Designing a minibinder against a Fusibacter regulator of CheA

A loop lysine, just after a proline, is the most distinctive residue of this site on the Fusibacter positive regulator of CheA protein activity: it offers a binder both backbone hydrogen bonds and a long side chain to lean on. All structures and binding effects here were computed, and none is an experimental finding.

Target sequence: MQILIFIIKEKEYAIEINRVDTIEKLETMTYIPKARKEIMGLISSRGHIITVMDTSKIVKQMISHEVLKKLIIITVRGEKIALAVTDIEDVVDIDEQNLEFVDDDKEVSVVKINGRVVMLLNENQLNKLY

Starting binder, 71 residues: MKYKISIDDKDDGINFTLKADDGAQIFVKYDKKSEEWDVRFKQSSGTSEEEMKKLFEEIFKKAQEYVKLNQ

The predicted pose of the binder on its target:
Amino acid sequence: MQILIFIIKEKEYAIEINRVDTIEKLETMTYIPKARKEIMGLISSRGHIITVMDTSKIVKQMISHEVLKKLIIITVRGEKIALAVTDIEDVVDIDEQNLEFVDDDKEVSVVKINGRVVMLLNENQLNKLY
Amino acid sequence: MKYKISIDDKDDGINFTLKADDGAQIFVKYDKKSEEWDVRFKQSSGTSEEEMKKLFEEIFKKAQEYVKLNQ
Repeated sequence: MQILIFIIKEKEYAIEINRVDTIEKLETMTYIPKARKEIMGLISSRGHIITVMDTSKIVKQMISHEVLKKLIIITVRGEKIALAVTDIEDVVDIDEQNLEFVDDDKEVSVVKINGRVVMLLNENQLNKLY
Repeated sequence: MKYKISIDDKDDGINFTLKADDGAQIFVKYDKKSEEWDVRFKQSSGTSEEEMKKLFEEIFKKAQEYVKLNQ
């Protein structure tokens, strides 16, 4: 399987490439007053209005929004959302046997890549965004 | 464009749903405990970006008015 490696501030994370529709630069957002903390705003992309999510809230990392520079646009349950991240690093091929669960509830997945352990955003985490 | 807005007011939150004639949908949720808003969009192939923005402004304004009057 192929994974996209992305960065939030200085930490690496991954998402399956087959979930990714496109990657864009984060430029202008429309503000939503008093939106829940995971929502940064709205963008227009290729004729769609898409909700921008602060990906650091998914991975429970405390950051300021100014470090989020790129958008990974994905589709979850037929709805497009944009994951705000710091940067895109690479696309890597992995074997599924390199996937592991970190906790007893199997809510957090990791992948081993050349001796480093990277969190893979899974279906459970993505389903919690909306 | 023609659309309908429905309101489902529950103990923990209020769900506002806009359904346009072309199948486009906008979901606005108000959490009564945190007093925060959530917004989701379901795209229709026939609805332009500009029209979706207008529909969102319409439902969000109505949702904010509803919450203010029914707090």

At the start, the binder's fourth strand ran past target K34 and R36 toward target L42 and I49, while its helix met target I32, P33, L42, S44 and G47. Every substitution below was made in the binder, on the best design so far, called the parent.

1. F27Y, F41Q and F60W replaced three phenylalanines. F27, in the third strand, had no lasting target contact; F41, in the fourth, lay against target L42 and I49; and helix residue F60 covered target I32 and P33. The modeled complex suggested that the set loosened binding. No reliable placement emerged. A polar glutamine facing hydrocarbon side chains was one plausible cause, though it was not tested alone.

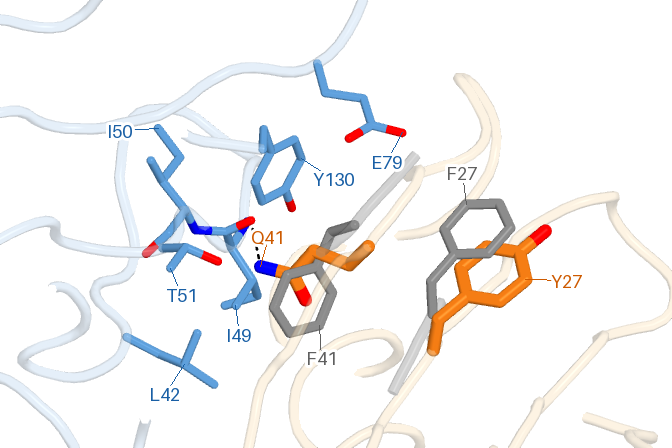
F41Q and F27Y near target L42, I49 and E79, with old side chains gray, new ones orange and target residues blue. Throughout, dashed lines are the polar contacts of just the one model drawn; the discussion ignores those that don't recur across predictions.

2. W37Y changed a fourth-strand residue that rested on target K34 and formed backbone-to-backbone hydrogen bonds with target K34 and R36. In predicted binding, this design was superior to the parent and replaced it. Tyrosine kept those contacts, while binder E36 gained target A35 and binder R40 approached the like-charged target R77. The smaller ring may have let the strand settle better against the loop.

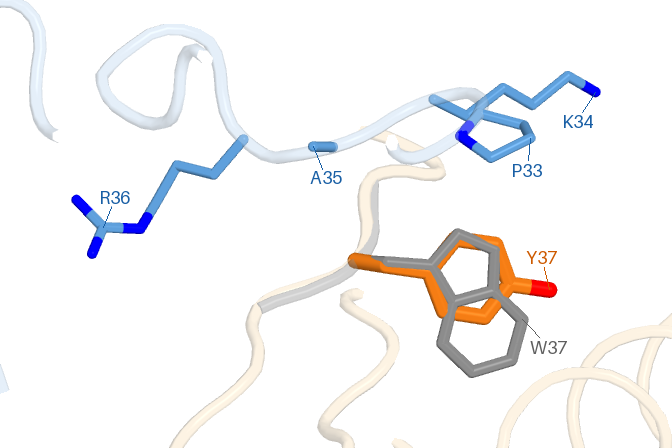
W37Y beside target P33, K34, A35 and R36.

3. E35Y, E36K and Y37M altered consecutive strand positions. E35 had grazed target K34, E36 had leaned on target A35 and R36, and Y37 had paired with that loop's backbone. The computed outcome was a large loss of binding. The model could not position the binder confidently. Trading acids for tyrosine and lysine beside a basic loop may have hurt, as may removing the ring at 37.

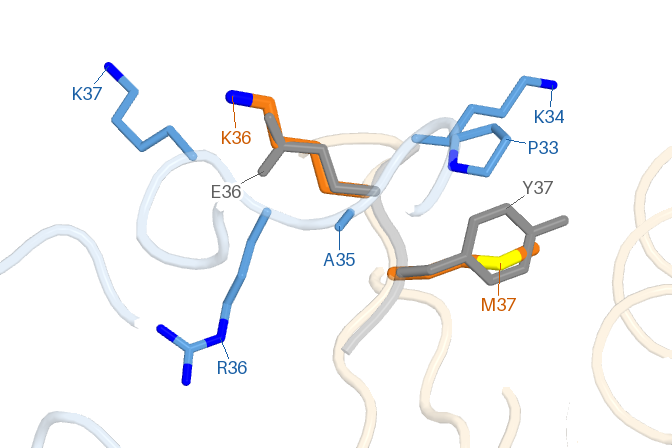
Y37M and E36K along the target loop from P33 to K37.

4. K53Q replaced a helix lysine that hydrogen-bonded to target S44 and lay on target I49. The substitution was predicted to be about neutral for affinity, so the parent stayed. Glutamine only brushed target T30 and I49, suggesting that the lysine's contacts had brought little net benefit.

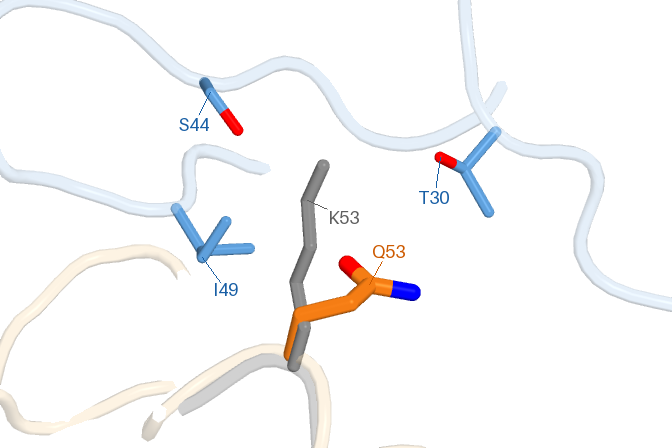
K53Q with target T30, S44 and I49.

5. D38Y exchanged a fourth-strand aspartate that formed a salt bridge with target R36. Its modeled effect was to weaken binding. Yet tyrosine contacted target R36, I39, M53, L129 and Y130, and hydrogen-bonded to the backbone of L129. These added contacts did not explain the loss; perhaps so bulky a group disturbed the strand's fit.

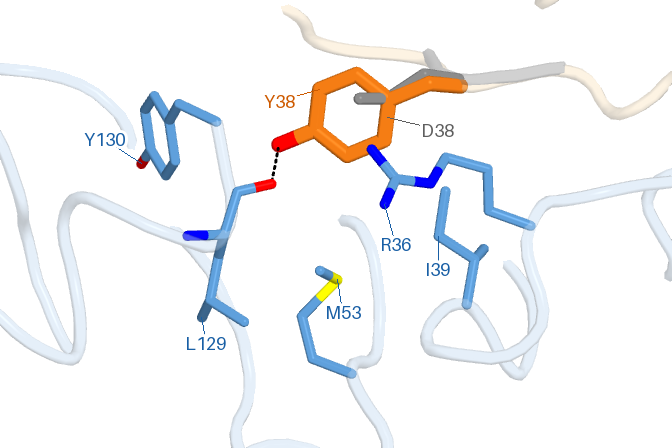
D38Y among target R36, I39, M53, L129 and Y130.

6. E35Y and V39K changed strand residues that had, respectively, skimmed target K34 and pressed against target I32. Modeling suggested that the pair greatly loosened binding. There was no dependable bound structure to inspect. Burying a lysine's charge beside isoleucine would be costly, although E35Y could also have contributed.

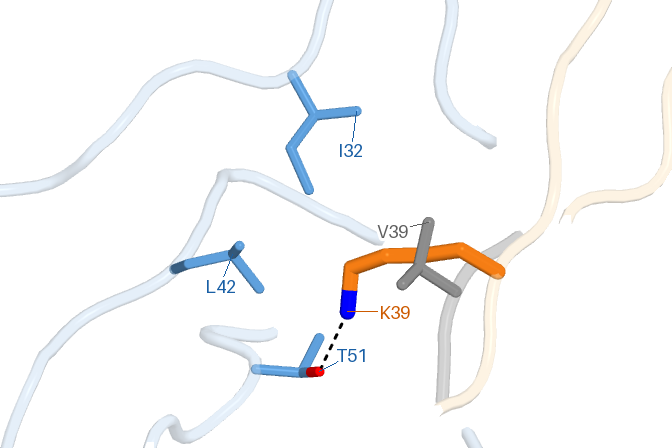
V39K near target I32, L42 and T51.

7. F56V shortened a helix side chain that spanned target I32 and L42. The design was expected to bind less well than the parent. Valine reached only target L42, and binder V39 also lost target I32. Nearby contacts shifted, with binder Q43 losing its hydrogen bond to target G47 and binder M52 gaining target I49. The phenyl ring probably filled hydrophobic space that valine could not.

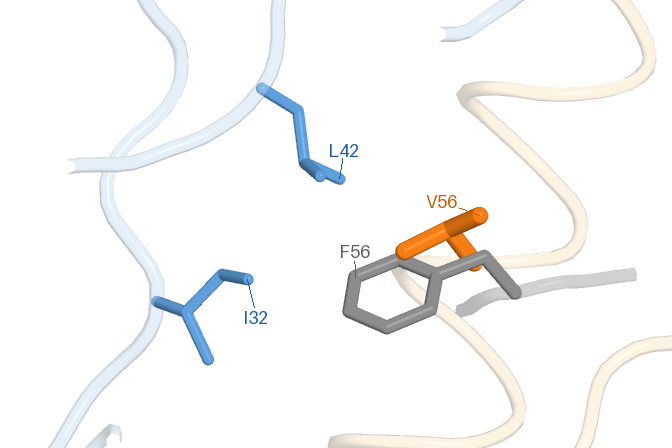
F56V facing target I32 and L42.

8. E36G, F41R, E49D and Q64E came together. In the strand, E36 had touched target A35 and R36, and F41 target L42 and I49. In the helix, E49 had hydrogen-bonded to the backbone of target G47 and H48, and Q64 had grazed target P33. The predicted outcome was a severe loss of binding. The binder's position was uncertain. Arginine on a hydrophobic patch and the shorter reach of aspartate were both possible causes.

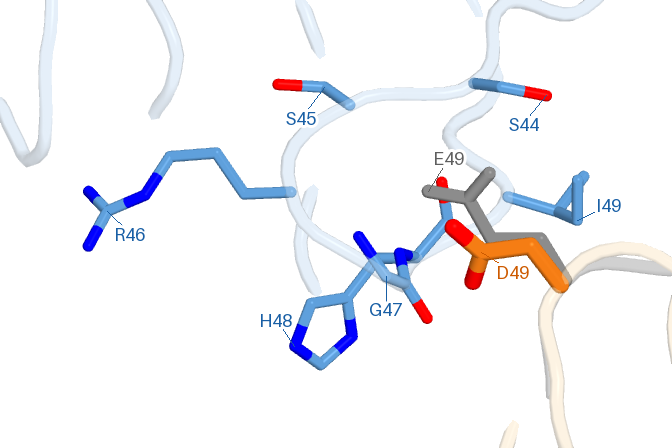
E49D laid onto the parent's pose, beside target S44 through I49.

9. E36Q, Q43F, T47Q and E49L spanned the strand, connecting loop and helix. E36 had met target A35 and R36, and T47 had brushed target G47. Q43 had hydrogen-bonded to the target backbone at G47 and I49, and E49 at G47 and H48. The substitutions sharply reduced predicted affinity. No trustworthy complex resulted. Phenylalanine and leucine side chains cannot make such bonds, which may have released this turn of the target.

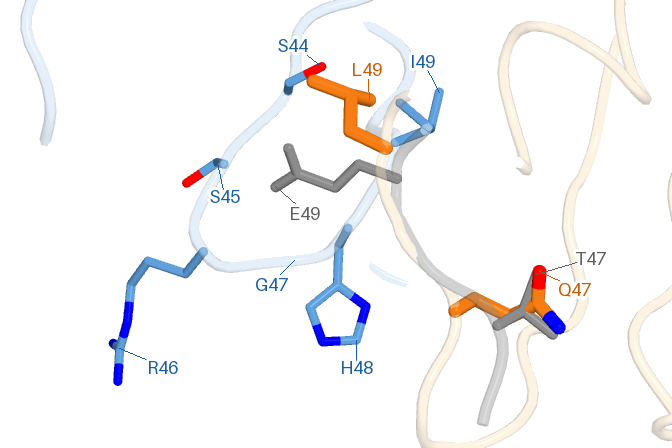
E49L and T47Q superimposed on the parent's pose, near target S44, G47 and H48.

10. Y37V and Q43G replaced the ring lying on target K34 and the loop glutamine bonded to target G47 and I49. Together they weakened modeled binding greatly. The model found no convincing arrangement, perhaps because two separate points of attachment had been trimmed at once.

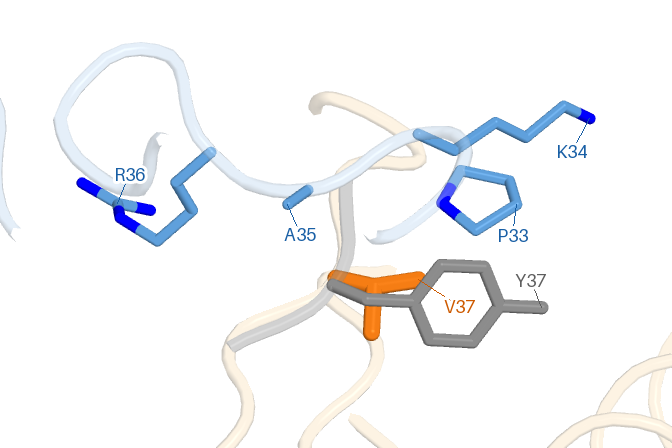
Y37V next to target P33, K34, A35 and R36.

11. D38G and K53M removed two charges: the aspartate paired with target R36, and the lysine touching target S44 and I49. The modeled complex suggested tighter binding, and both were carried forward. Glycine hardly met target R36 and I39, methionine lay on target I49, and binder V39 lost target I32. Methionine plausibly suited that nonpolar surface, and the salt bridge appeared dispensable here, but neither substitution could be credited alone.

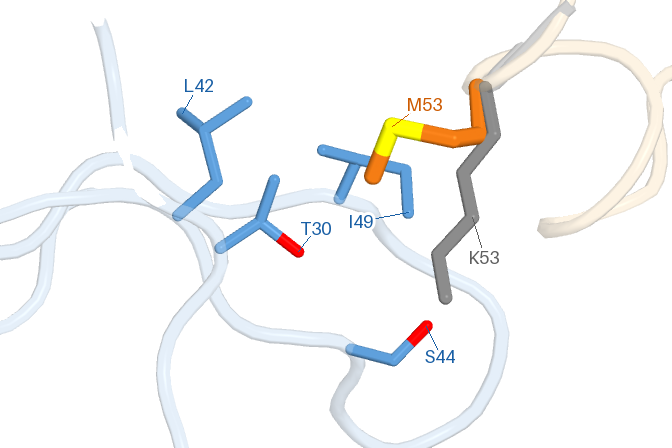
K53M with target T30, L42, S44 and I49.

12. E36R, E49H and F60Q changed three contact regions. E36 had rested on target A35 and R36, E49 had hydrogen-bonded to target S44, G47 and H48, and F60 had covered target I32 and P33. In predicted binding, the design was far inferior to the parent. Arginine lay along target K34, A35 and R36; histidine kept the bond to target S44 but lost the backbone bonds; glutamine scarcely reached target I32 and P33. Charge repulsion, lost hydrogen bonds and poorer hydrophobic cover may all have contributed.

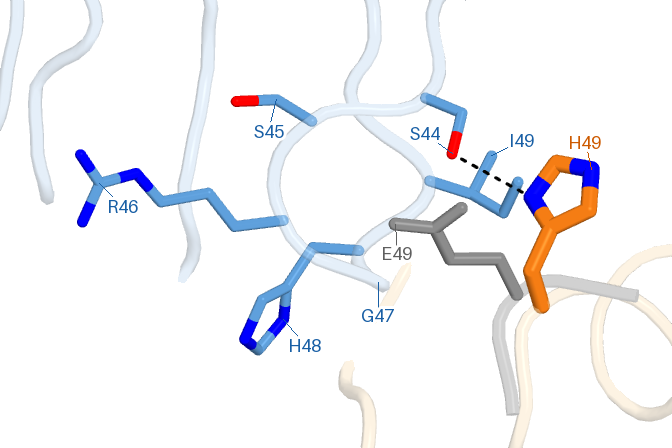
E49H beside target S44, G47, H48 and I49.

13. V39A, F41Y, M52I and F56W reshaped the hydrophobic face. V39 had made a backbone hydrogen bond to target T51, F41 had contacted target L42 and I49, M52 had skimmed target I49, and F56 had bridged target I32 and L42. The computed result was a large loss of binding. With no reliable structure, the cause was unclear, but nonpolar character apparently was not enough without matching shape.

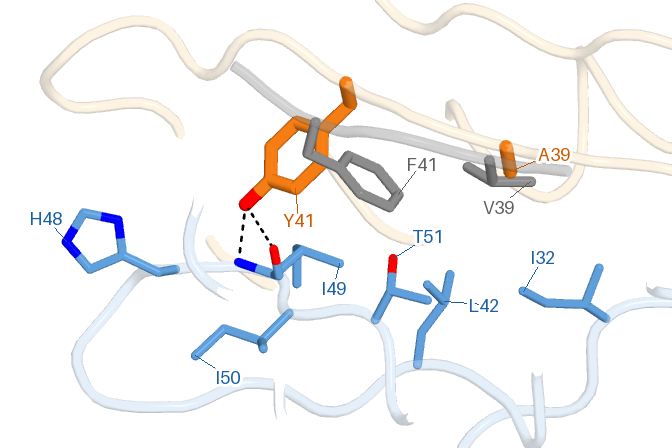
F41Y and V39A near target I32, L42, I49 and T51.

14. E36K, Y37R, G38L and E49L replaced three strand residues lying by target K34 to R36, and the glutamate bonded to target S44, G47 and H48. The substitutions were predicted to reduce affinity greatly. The binder could not be placed with confidence. New positive charges beside a basic loop, bulk at 38 and lost hydrogen bonds at 49 were all plausible liabilities.

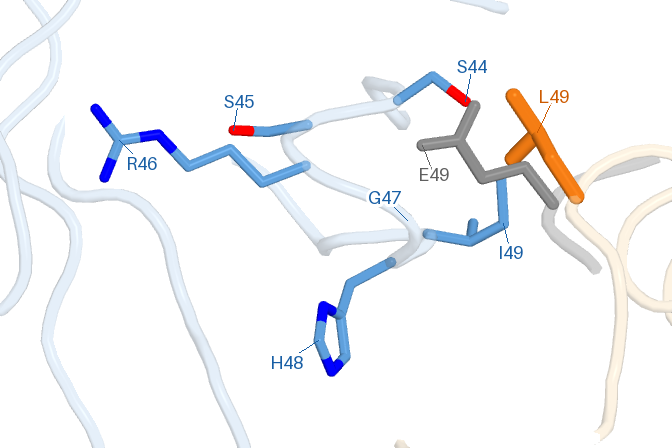
E49L overlaid on the parent's pose, with target S44 through I49.

15. G13V, F41I and K42R were combined. G13, in the second strand, and K42, in the fourth, had no persistent target contact; F41 sat on target L42 and I49. Their predicted effect was to strengthen binding, and all three entered the parent. V13 made no steady contact, and I41 kept both partners. R42 formed a salt bridge with target E79, touched target G78 and hydrogen-bonded to the backbone of target R77. Binder V39 regained target I32, although hydrogen bonds to target T51 and H48 disappeared. Arginine's reach offered a likely explanation, but it was not isolated.

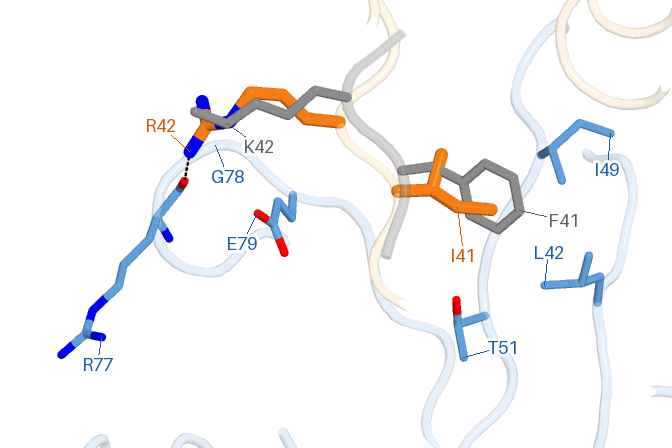
F41I and K42R with target L42, I49, R77, G78 and E79.

16. F27Y and E49I altered a ring that grazed target E79 and the glutamate bonded to target S44 and G47. The modeled complex indicated looser binding. Y27 still only grazed target E79. The new isoleucine touched target S44, G47 and I49 without hydrogen bonding, and binder I41 lost target L42. Packing probably failed to replace the glutamate's polar bonds.

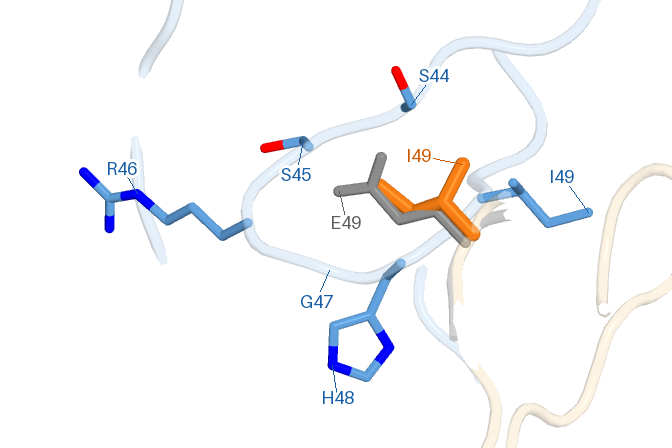
E49I beside target S44, G47, H48 and I49.

17. I41M, R42K and F56E replaced the isoleucine on target L42 and I49, the arginine engaging target R77 to E79, and the ring over target I32 and L42. This design was expected to bind far less well than the parent. No credible placement was found. A charge in the hydrophobic center was a likely cause, perhaps compounded by losing the arginine.

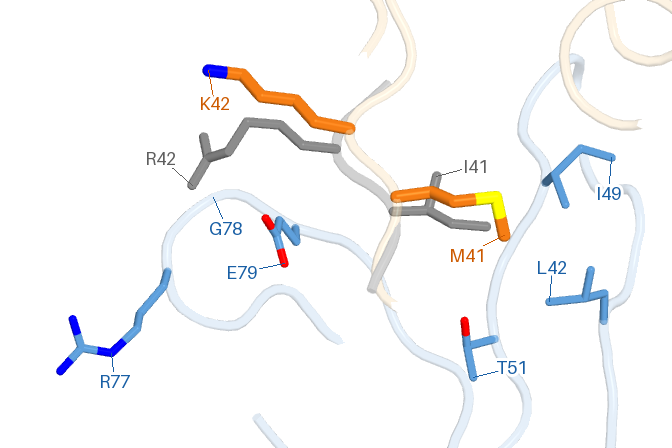
I41M and R42K near target L42, I49, R77 and E79.

18. F27W and Y30W in the third strand accompanied E51D and E57N in the helix. F27 had brushed target E79, and the others had no steady target contact. The predicted outcome was a gain in binding, and all four were kept. W30 now rested on target K34, W27 remained marginal, and D51 and N57 made no lasting contact. Binder I41 lost target I49, and binder R42 lost target G78. A broad indole against lysine may have helped, though its share was not separated.

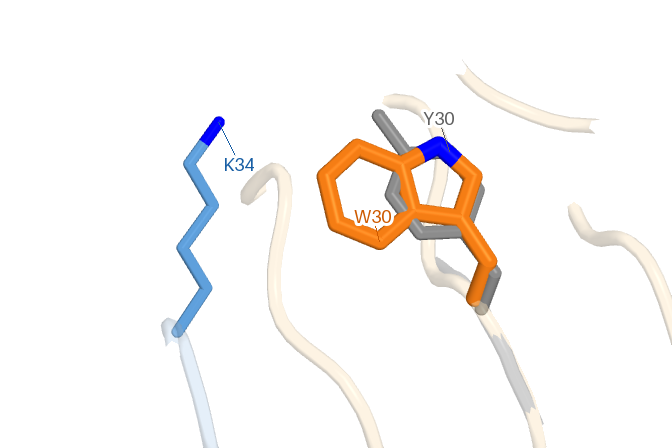
Y30W with target K34.

Design 18 was the best overall, predicted to bind far better than the start. It carried G13V, F27W, Y30W, W37Y, D38G, F41I, K42R, E51D, K53M and E57N.

Final sequence: MKYKISIDDKDDVINFTLKADDGAQIWVKWDKKSEEYGVRIRQSSGTSEEDMMKLFNEIFKKAQEYVKLNQ

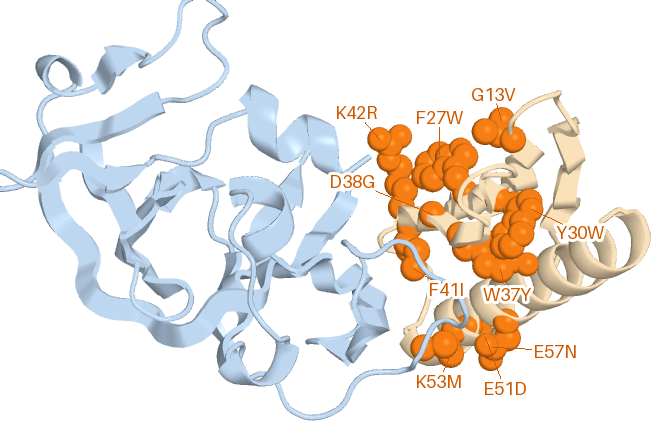
The whole final complex, with the target pale blue, the binder pale orange and side chains that differ from the start as orange spheres.

The predictions favored a well-fitted hydrophobic face over target I32, P33, L42 and I49, supplied by binder V39, I41, M52, M53, F56 and F60. At the target's K34 loop they favored backbone pairing with tyrosine at binder position 37, accompanied by E36, W30 and a small residue at 38. Polar side chains held the edges: binder Q43 and E49 at the target turn around G47, and binder R40 and R42 at target E79. The clearest evidence came from single substitutions, which favored tyrosine over tryptophan at 37 and phenylalanine over valine at 56, and disfavored tyrosine at 38. Less directly, the combined substitutions argued against charged or polar groups on the hydrophobic face, positive charges at 36 and 37, and the loss of hydrogen-bonding side chains at 43 and 49.